A site that mixes greasy and charged side chains poses a chemical problem: a binder must cover the nonpolar surface without stranding charges away from water. The target here, a nucleic acid-binding protein from Aspergillaceae, presents such a site across several strands and an adjoining helix.

Target sequence: MASFTSTLRPMLRATSASGLSARTFSSSSSRSVARMIITGRLANDPELQATSSGQEIIKYSVASTQPGRDNKPASFFRIASFQPEGAQRDFLLNLPKGTLVYLEGDASIRQWEDADGKRNSALNIVQRSIEVLKRPFNPDGNNSEQ

Starting antibody Fv: VH: QVQLQESGPGLVKPSETLSLTCTVSGFSVSNSRWHWVRQAPGKGLEWLGVIVPGVGKEYNTPFTSRLTISVDTSKNQFSLKLSSVTAADTAVYYCARLLSDESPHWGQGTLVTVSS VL: EIVLTQSPDFQSVTPKEKVTITCRASQSIDGVLHWYQQKPDQSPKLLIKHVNTLESGIPSRFSGSGSGTDFTLTINSLEAEDAATYYCQQSYELPRTFGQGTKLEIK

Predicted complex (target, then binder):
């Protein structure tokens, strides 16, 4: 997990907290935040799922490739979205694999032991916002399904 | 709080290049996507383009040959250049942070007149 | 590119009356449609995002509806301060596009 913590910008730690002179740094506002901005392509069509508690969740992955001379494998980020029924949910569920997006989300590290007793961890990201930058090759958007 | 302010010459001669800068305060220019929108006098809003720093740019089709949007991270600014201007390019130019899921931020707008 | 067509282009209205403005998209945009208000010499002001979500600080007399390609902005009891030009705008894809605008004036 060291590589994930090293990808956070130092400025996340420095945002605003120290400069407030008027100037309360209130502990009541002190939720710690790990926030990520990701650009990349949907690795799969988003899928609606229901949890055991009946809460609905949309799952998808974003493949992000760092620019560089040496081609490296894409990083895959798993994203969860808790959109209630409505236009925003429909928009998200209709995004096809390959869509280039700009995404902002709240990040956390989830840890567990698997059936073999091995400790595992994964970065989980809860979507705050998503914006389409470019759809996959489709000259007429939804009008050209050929 | 995020604030956007346009600056640049208010008068540009035909055939020359219109050049504007948007200064971003309260937010890093590197961490968002930045738009230019214009409005000719008495007309509607016209989207010009967007820059996503480190990712790419997209221009509205009529402007692809004349428009350049760029970022200067050292000054926390993004800029617009529109070449070969005519009187049809006279407009109020807005820089904006347009979001579909969050509140947008608009500059105050700056009038650019293209005239001899 | 997605064309947004508003109707009407202009409307003169008596205060307290209901006003309806429509926006038609050239293709389905999955409800990623926003409404802006613009008064003379001012920047556009977001009223409604995602068809029907009222922006903070916007009076409840404003509402939005629609789906697919057809969207509506409603002002249930027009106030004098609502005289302005109204634009729909899509964020479904790039390029972003605006409707041509609907100007409301008070009789």
């Amino acid at each position: 997990m060291a590589s994930f913590t090293s990808t956070l910008r130092p400025m996340l730690r420095a945002t605003s907290a120290s400069g407030l002179s008027a100037r309360t740094f209130s502990s009541s506002s002190s939720r710690s935040v790990a926030r990520m901005i990701i650009t990349g392509r949907l690795a799969n069509d988003p899928e609606l799922q229901a949890t055991s508690s009946g809460q609905e969740i949309i799952k998808y992955s974003v493949a992000s490739t760092q620019p560089g001379r040496d081609n490296k494998p894409a990083s895959f980020f798993r994203i969860a979205s808790f959109q209630p029924e409505g236009a925003q949910r429909d928009f998200l569920l209709n995004l096809p694999k390959g869509t280039l997006v700009y995404l902002e989300g709240d990040a956390s590290i989830r840890q567990w032991e698997d059936a073999d007793g091995k400790r595992n961890s994964a970065l989980n990201i809860v979507q705050r916002s998503i914006e389409v930058l470019k759809r996959p090759f489709n000259p007429d958007g939804n009008n050209s399904e050929q | 709080q995020v604030q956007l302010q346009e600056s640049g010459p208010g008068l540009v001669k035909p055939s020359e290049t219109l050049s504007l800068t948007c200064t971003v305060s309260g937010f890093s220019v590197s961490n968002s996507r930045w738009h230019w929108v214009r409005q000719a006098p008495g007309k509607g809003l016209e989207w010009l383009g967007v820059i996503v720093p480190g990712v790419g740019k997209e221009y509205n089709t009529p402007f692809t040959s004349r428009l350049t949007i760029s970022v200067d991270t050292s000054k926390n600014q993004f800029s617009l250049k529109l070449s070969s201007v005519t009187a049809a390019d006279t407009a109020v130019y807005y820089c904006a942070r347009l979001l579909s899921d969050e509140s947008p931020h608009w500059g105050q707008g700056t009038l650019v007149t293209v005239s001899s | 590119e997605i064309v947004l067509t508003q109707s009407p282009d202009f409307q003169s209205v008596t205060p307290k009356e209901k006003v309806t403005i429509t926006c038609r998209a050239s293709q389905s945009i999955d409800g990623v449609l926003h409404w802006y208000q613009q008064k003379p010499d001012q920047s556009p002001k977001l009223l409604i995002k995602h068809v029907n979500t009222l922006e903070s600080g916007i009076p409840s007399r404003f509402s939005g509806s629609g789906s697919g390609t057809d969207f509506t902005l409603t002002i249930n009891s027009l106030e004098a301060e609502d005289a302005a030009t109204y634009y729909c705008q899509q964020s479904y894809e790039l390029p972003r596009t605006f409707g041509q605008g609907t100007k409301l004036e008070i009789k």

All complex structures are predicted, and every effect on binding is computed from their interfaces rather than measured. Numbering runs sequentially along each chain; antibody residues carry VH or VL, and unprefixed residues belong to the target.

In the starting model, VH Arg33 and VH Val52 rest against Tyr102, while VH Arg33 and VL Arg96 form salt bridges with Glu131. VL also covers Phe91 on the helix. Each design is compared with the parent sequence, the best one up to that point.

## Design 1

VL Glu93Tyr, in CDR-L3, is predicted to destabilize the complex strongly. The glutamate only grazes Arg135, and the tyrosine variant cannot be placed reliably on the target. Losing a negative charge near the arginine may matter, but so marginal a contact hardly explains the size of the effect.

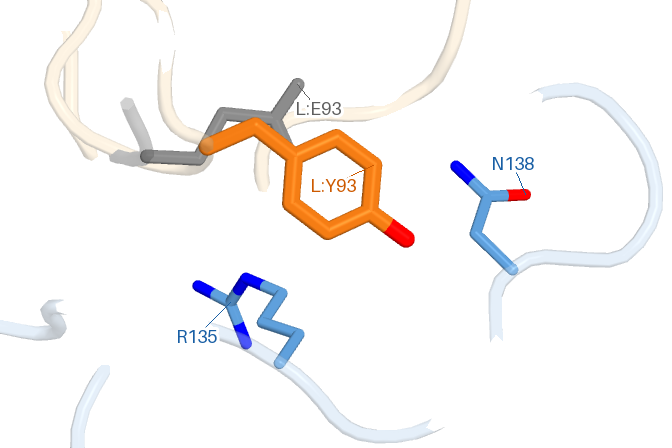
VL Glu93Tyr near Arg135 and Asn138, with the old side chain gray, the new one orange and target residues blue. Each close-up shows one of several predicted models, with close polar atoms joined by dashes; the text counts only contacts that most of the models share.

## Design 2

Swapping VH Arg33Gly in CDR-H1 brings a large predicted destabilization. The arginine lies against Tyr102 and pairs with Glu131; with glycine, no dependable binding geometry emerges. Glycine leaves no side chain to cover the ring and makes the backbone more flexible, and either could contribute.

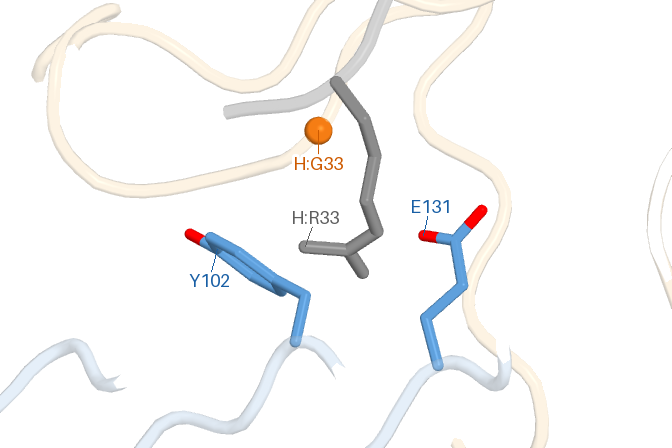
VH Arg33Gly beside Tyr102 and Glu131.

## Design 3

With VH Asp101Asn in CDR-H3, the complex is predicted to be less stable. Both side chains touch Ser129, but aspartate hydrogen-bonds to the backbone of Ile130 and asparagine to that of Arg128. A carboxylate is the stronger acceptor for a backbone NH, which may favor the original arrangement.

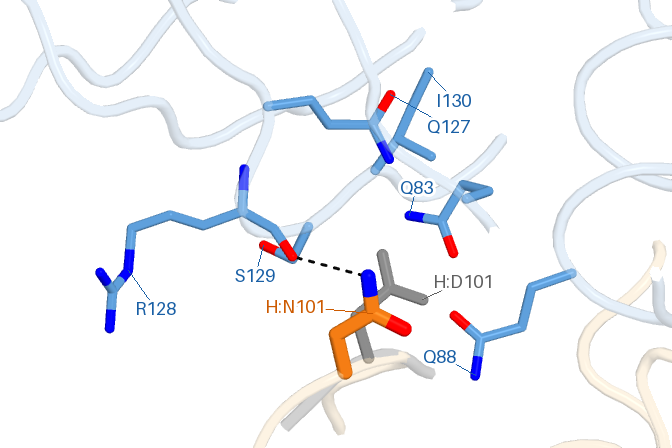
VH Asp101Asn near Arg128, Ser129 and Ile130, with the old binder overlaid on the new pose.

## Design 4

Together, the CDR-H1 swaps VH Asn31Asp and VH Arg33Val are predicted to stabilize the complex, and both enter the parent sequence. VH Asp31 preserves the contact with Ile37 and the backbone hydrogen bond to Tyr102. VH Val33 stays on Tyr102 but gives up the Glu131 salt bridge.

Elsewhere, VH Leu99 gains contact with Tyr102 and Glu131, and the VH Ser100 backbone bonds to Glu131. VH Val52 leaves Tyr102, VL Tyr92 leaves Phe91, and VL Asp30 loses its hydrogen bond to Asn94. A smaller side chain may let CDR-H3 settle closer, although this design does not separate the two swaps.

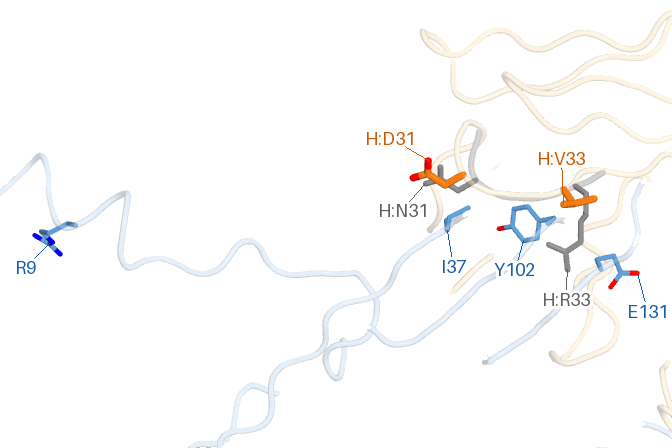
VH Asn31Asp and VH Arg33Val with Ile37, Tyr102 and Glu131.

## Design 5

VH Val33Tyr, combined with VH Leu99Trp in CDR-H3, is predicted to destabilize the complex severely. Both original residues lean on Tyr102, whereas the variant yields no trustworthy model of the interface. Two large aromatics may overcrowd that ring, but neither can be blamed alone.

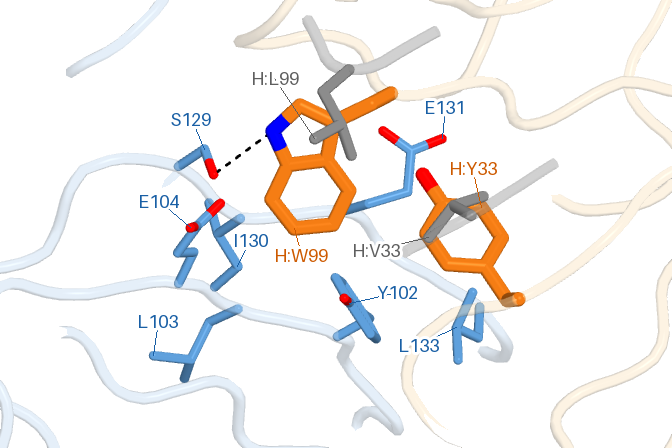
VH Val33Tyr and VH Leu99Trp around Tyr102, Glu104, Glu131 and Leu133.

## Design 6

Pairing VH Leu98Ile in CDR-H3 with VL Ser91Lys in CDR-L3 lowers the predicted stability of the complex. VH residue 98 only brushes Glu131 in either form, while the lysine turns a faint contact with Glu131 into a salt bridge. The antibody shifts: VH Asp101 bonds to Gln127, and VL His50 replaces VL Asp30 against Phe91. The new ion pair may not repay the cost of desolvating lysine, though the swaps are not isolated.

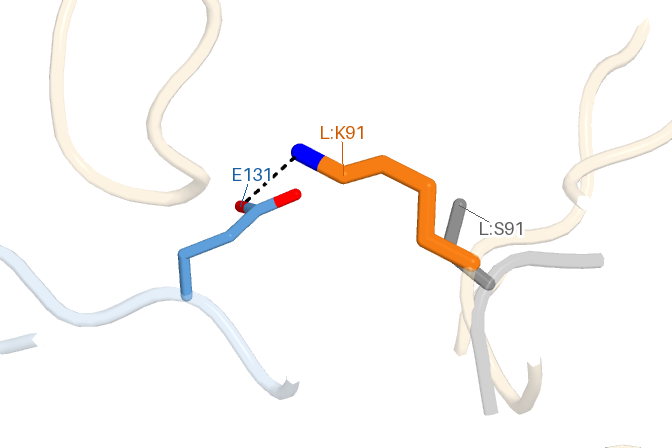
VL Ser91Lys next to Glu131.

## Design 7

VH Ser100Met in CDR-H3 and VL Arg96Thr in CDR-L3 leave predicted stability about unchanged and are not kept. Methionine retains the backbone bond to Glu131, trading serine's side-chain bond for packing against Phe91 and Glu131. Threonine loses the arginine's Glu131 salt bridge and its bond to the Val132 backbone. The pose moves, and VL Asp30 leaves Phe91. New packing may offset the lost polar contacts.

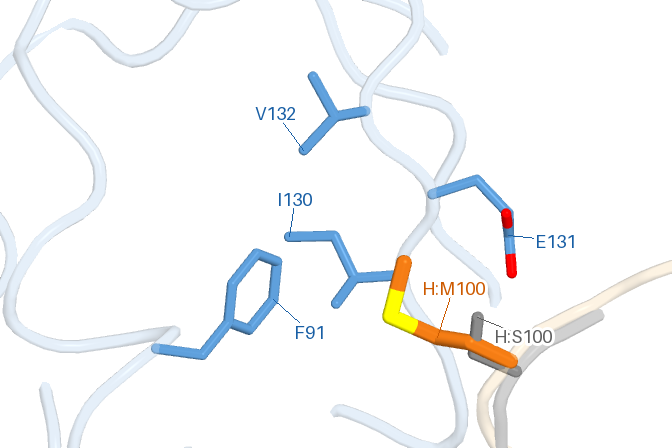
VH Ser100Met among Phe91, Ile130, Glu131 and Val132.

## Design 8

The CDR-H1 swap VH Ser32Asp is predicted to destabilize the complex. Both residues merely skim Tyr102, so the contacts offer no explanation. A second carboxylate directly beside VH Asp31 is one possible cost.

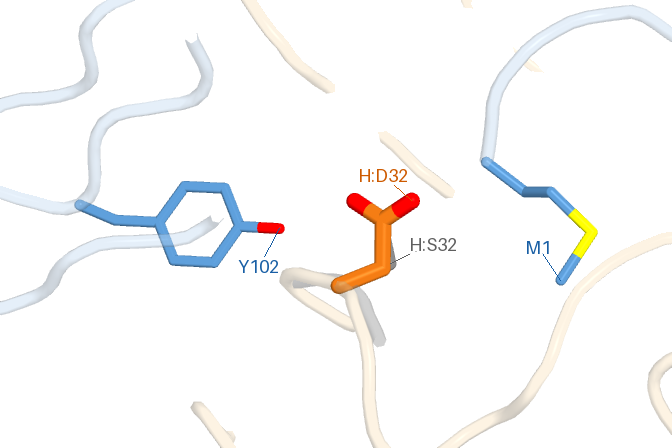
VH Ser32Asp with Met1 and Tyr102.

## Design 9

Predicted stability falls with VH Leu99Phe. Phenylalanine meets Tyr102 and Glu131 just as leucine does. Since the partners are the same, the difference may lie in shape, with a rigid, flat ring fitting less well than a branched aliphatic chain.

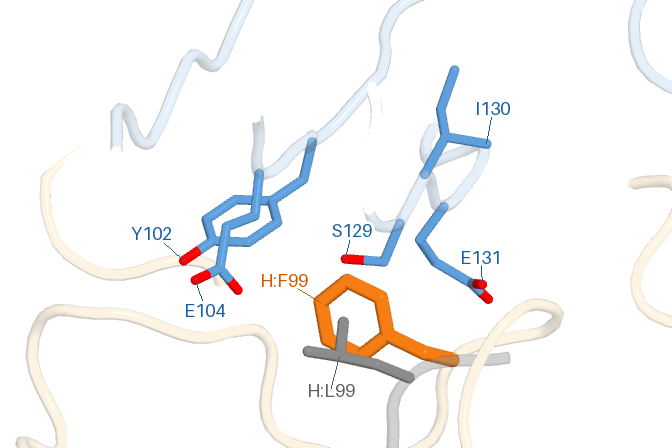
VH Leu99Phe beside Tyr102, Glu104 and Glu131.

## Design 10

VH Leu99Phe together with VL Tyr92Glu, in CDR-L3, is predicted to destabilize the complex greatly. The phenylalanine keeps Tyr102 but exchanges Glu131 for Glu104 and Ser129. VL Glu92 keeps the backbone bond to Arg135 and replaces tyrosine's packing there with a salt bridge. Among other rearrangements, VH Ser100 loses its side-chain bond to Glu131 and gains one to the Ile130 backbone. The loss exceeds that from phenylalanine alone, suggesting that charge pairing substitutes poorly for the tyrosine in this background.

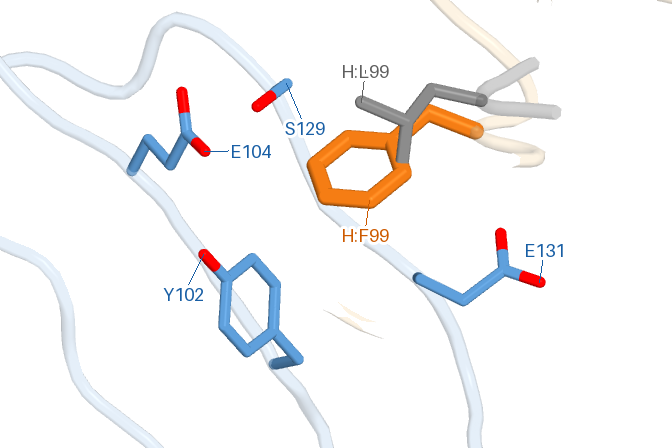
VH Leu99Phe with Tyr102, Glu104, Ser129 and Glu131.

## Design 11

VH Val33Ile is predicted to stabilize the complex and joins the parent sequence. Like valine, isoleucine sits against Tyr102. VH Val52 regains its contact with that ring, while VL Asp30 parts from Phe91. One extra carbon plausibly fills the space around Tyr102 more completely without the bulk of an aromatic.

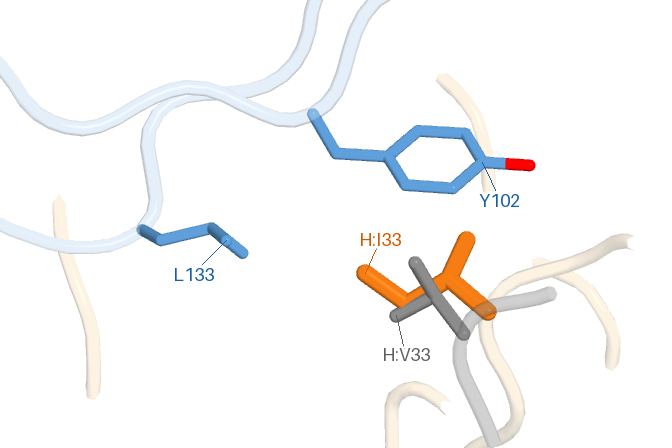
VH Val33Ile near Tyr102 and Leu133.

## Design 12

For VH Val52Gly in CDR-H2 with VH Arg97Gly in CDR-H3, the prediction is a much less stable complex. Valine's contact with Tyr102 and arginine's salt bridge to Glu104 both vanish, and neither glycine engages the target. In the shifted pose, VH Ile33 reaches Leu133 and VH Glu58 pairs with Lys134, but VH Asp31, VH Val55 and VH Leu99 lose Ile37, Thr39 and Tyr102, respectively. One or both removed side chains probably help seat VH on the strands.

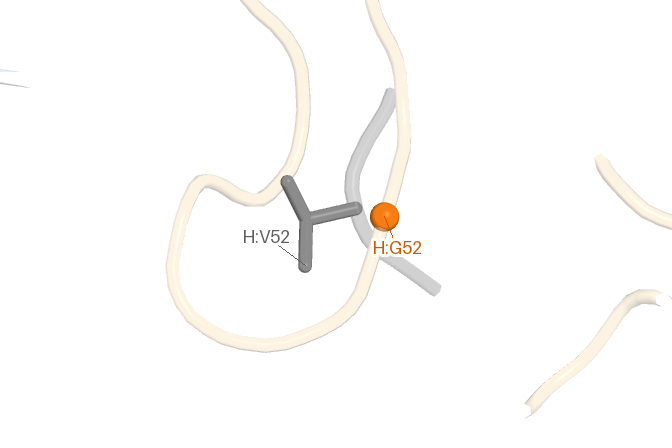
VH Val52Gly, with the old binder overlaid on the new pose and no target residue close enough to draw.

## Design 13

Introducing VH Gly56Phe in CDR-H2 is predicted to stabilize the complex, and the swap is carried forward. Glycine has no lasting target contact, whereas phenylalanine lies against Leu100 and Leu133. The pose adjusts, and VH Glu102 loses its packing against Ser129. Shielding the two leucines from water likely accounts for the gain.

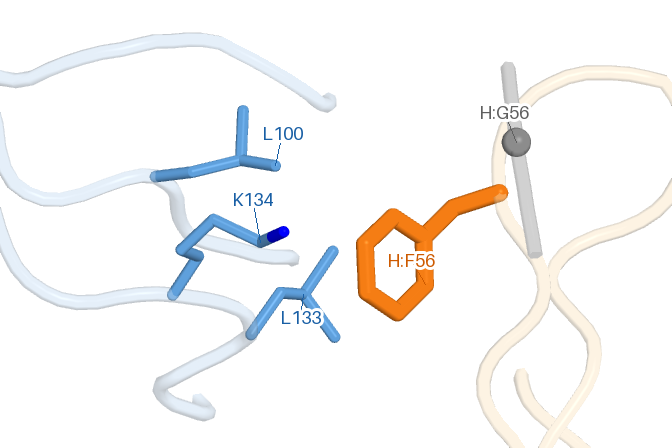
VH Gly56Phe with Leu100, Leu133 and Lys134.

## Design 14

VH Val52Ile is predicted to be essentially neutral, so valine stays. Isoleucine keeps Tyr102 and adds Leu133, and VH Glu58 forms a salt bridge with Lys134. The position appears to accept either branched residue, and the extra contacts bring no clear benefit.

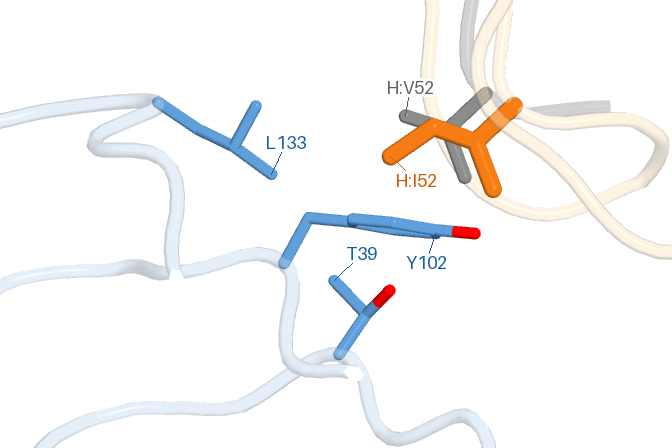
VH Val52Ile among Thr39, Tyr102 and Leu133.

## Design 15

The reversion VH Asp31Asn neither stabilizes nor destabilizes the modelled complex appreciably, and aspartate is retained. Both residues rest on Ile37. The charge seems dispensable, which points to the VH position 33 swap as the likelier source of the gain in design 4.

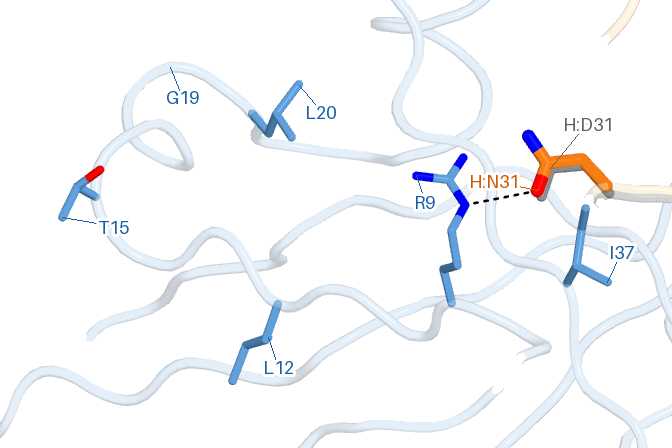
VH Asp31Asn near Arg9, Leu12 and Ile37.

## Design 16

With VH Asp31Ala, predicted stability holds about level and the parent sequence stands. Aspartate's contact with Ile37 gives way to glancing contacts with Ile37, Tyr102 and Glu104. This side chain apparently contributes little.

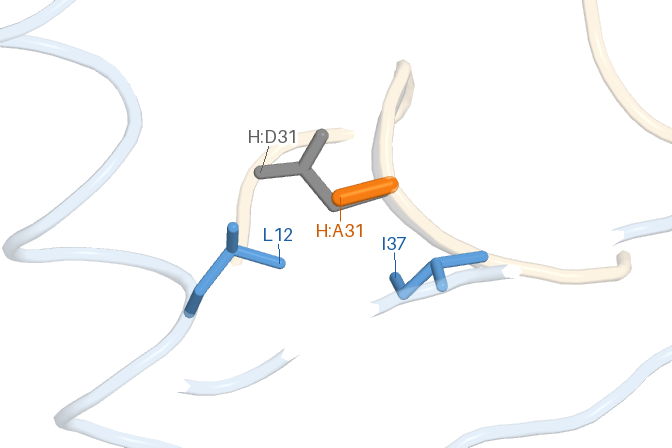
VH Asp31Ala near Leu12 and Ile37, with the old binder overlaid on the new pose.

## Design 17

The CDR-H3 charge reversal VH Glu102Arg makes little predicted difference and is not adopted. Both residues hydrogen-bond to Ser129. Glutamate sits near the like-charged Glu104; arginine forms a salt bridge with it but approaches Arg35. One repulsion may simply replace another.

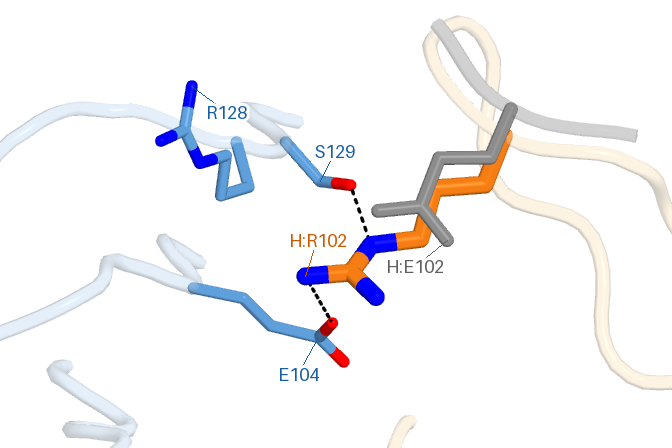
VH Glu102Arg with Glu104, Arg128 and Ser129.

## The resulting interface

Design 13 is the best overall. Relative to the start it carries VH Asn31Asp, VH Arg33Ile and VH Gly56Phe, and it is predicted to form a far more stable complex, with a confidently modelled interface.

Final sequence: VH: QVQLQESGPGLVKPSETLSLTCTVSGFSVSDSIWHWVRQAPGKGLEWLGVIVPGVFKEYNTPFTSRLTISVDTSKNQFSLKLSSVTAADTAVYYCARLLSDESPHWGQGTLVTVSS VL: EIVLTQSPDFQSVTPKEKVTITCRASQSIDGVLHWYQQKPDQSPKLLIKHVNTLESGIPSRFSGSGSGTDFTLTINSLEAEDAATYYCQQSYELPRTFGQGTKLEIK

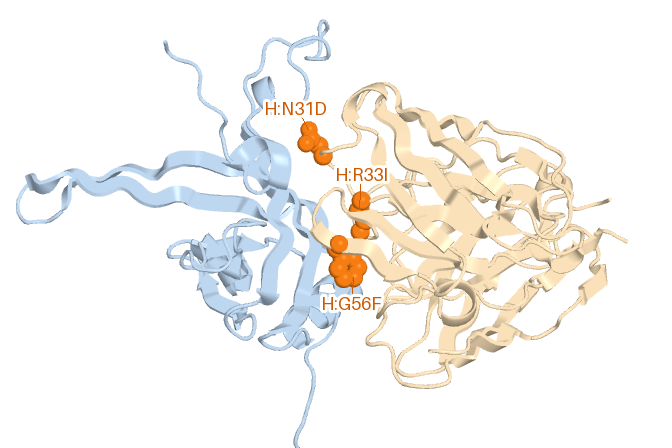
The whole final complex, with the target pale blue, the binder pale orange and side chains that differ from the start as orange spheres.

The predictions favor close-fitting nonpolar cover for the target's strands: isoleucine at VH 33, valine or isoleucine at VH 52 and leucine at VH 99 around Tyr102, with phenylalanine at VH 56 over Leu100 and Leu133. Polar contacts accompany this patch. VH Asp101, preferred over asparagine, bonds to the Ile130 backbone, VH Arg97 pairs with Glu104, and VL Tyr92 holds Arg135. VH Ser100 and VL Arg96 engage Glu131, although their joint replacement by methionine and threonine is tolerated, as are the swaps tried at VH 31 and VH 102.

The models disfavor glycine at VH 33 or at VH 52 and VH 97 together, aromatic bulk at VH 99, aspartate at VH 32 and tyrosine in place of VL Glu93. Added salt bridges bring no predicted gain in the designs that form them, so the predictions favor fitting the surface around Tyr102 and the two leucines ahead of pairing more charges.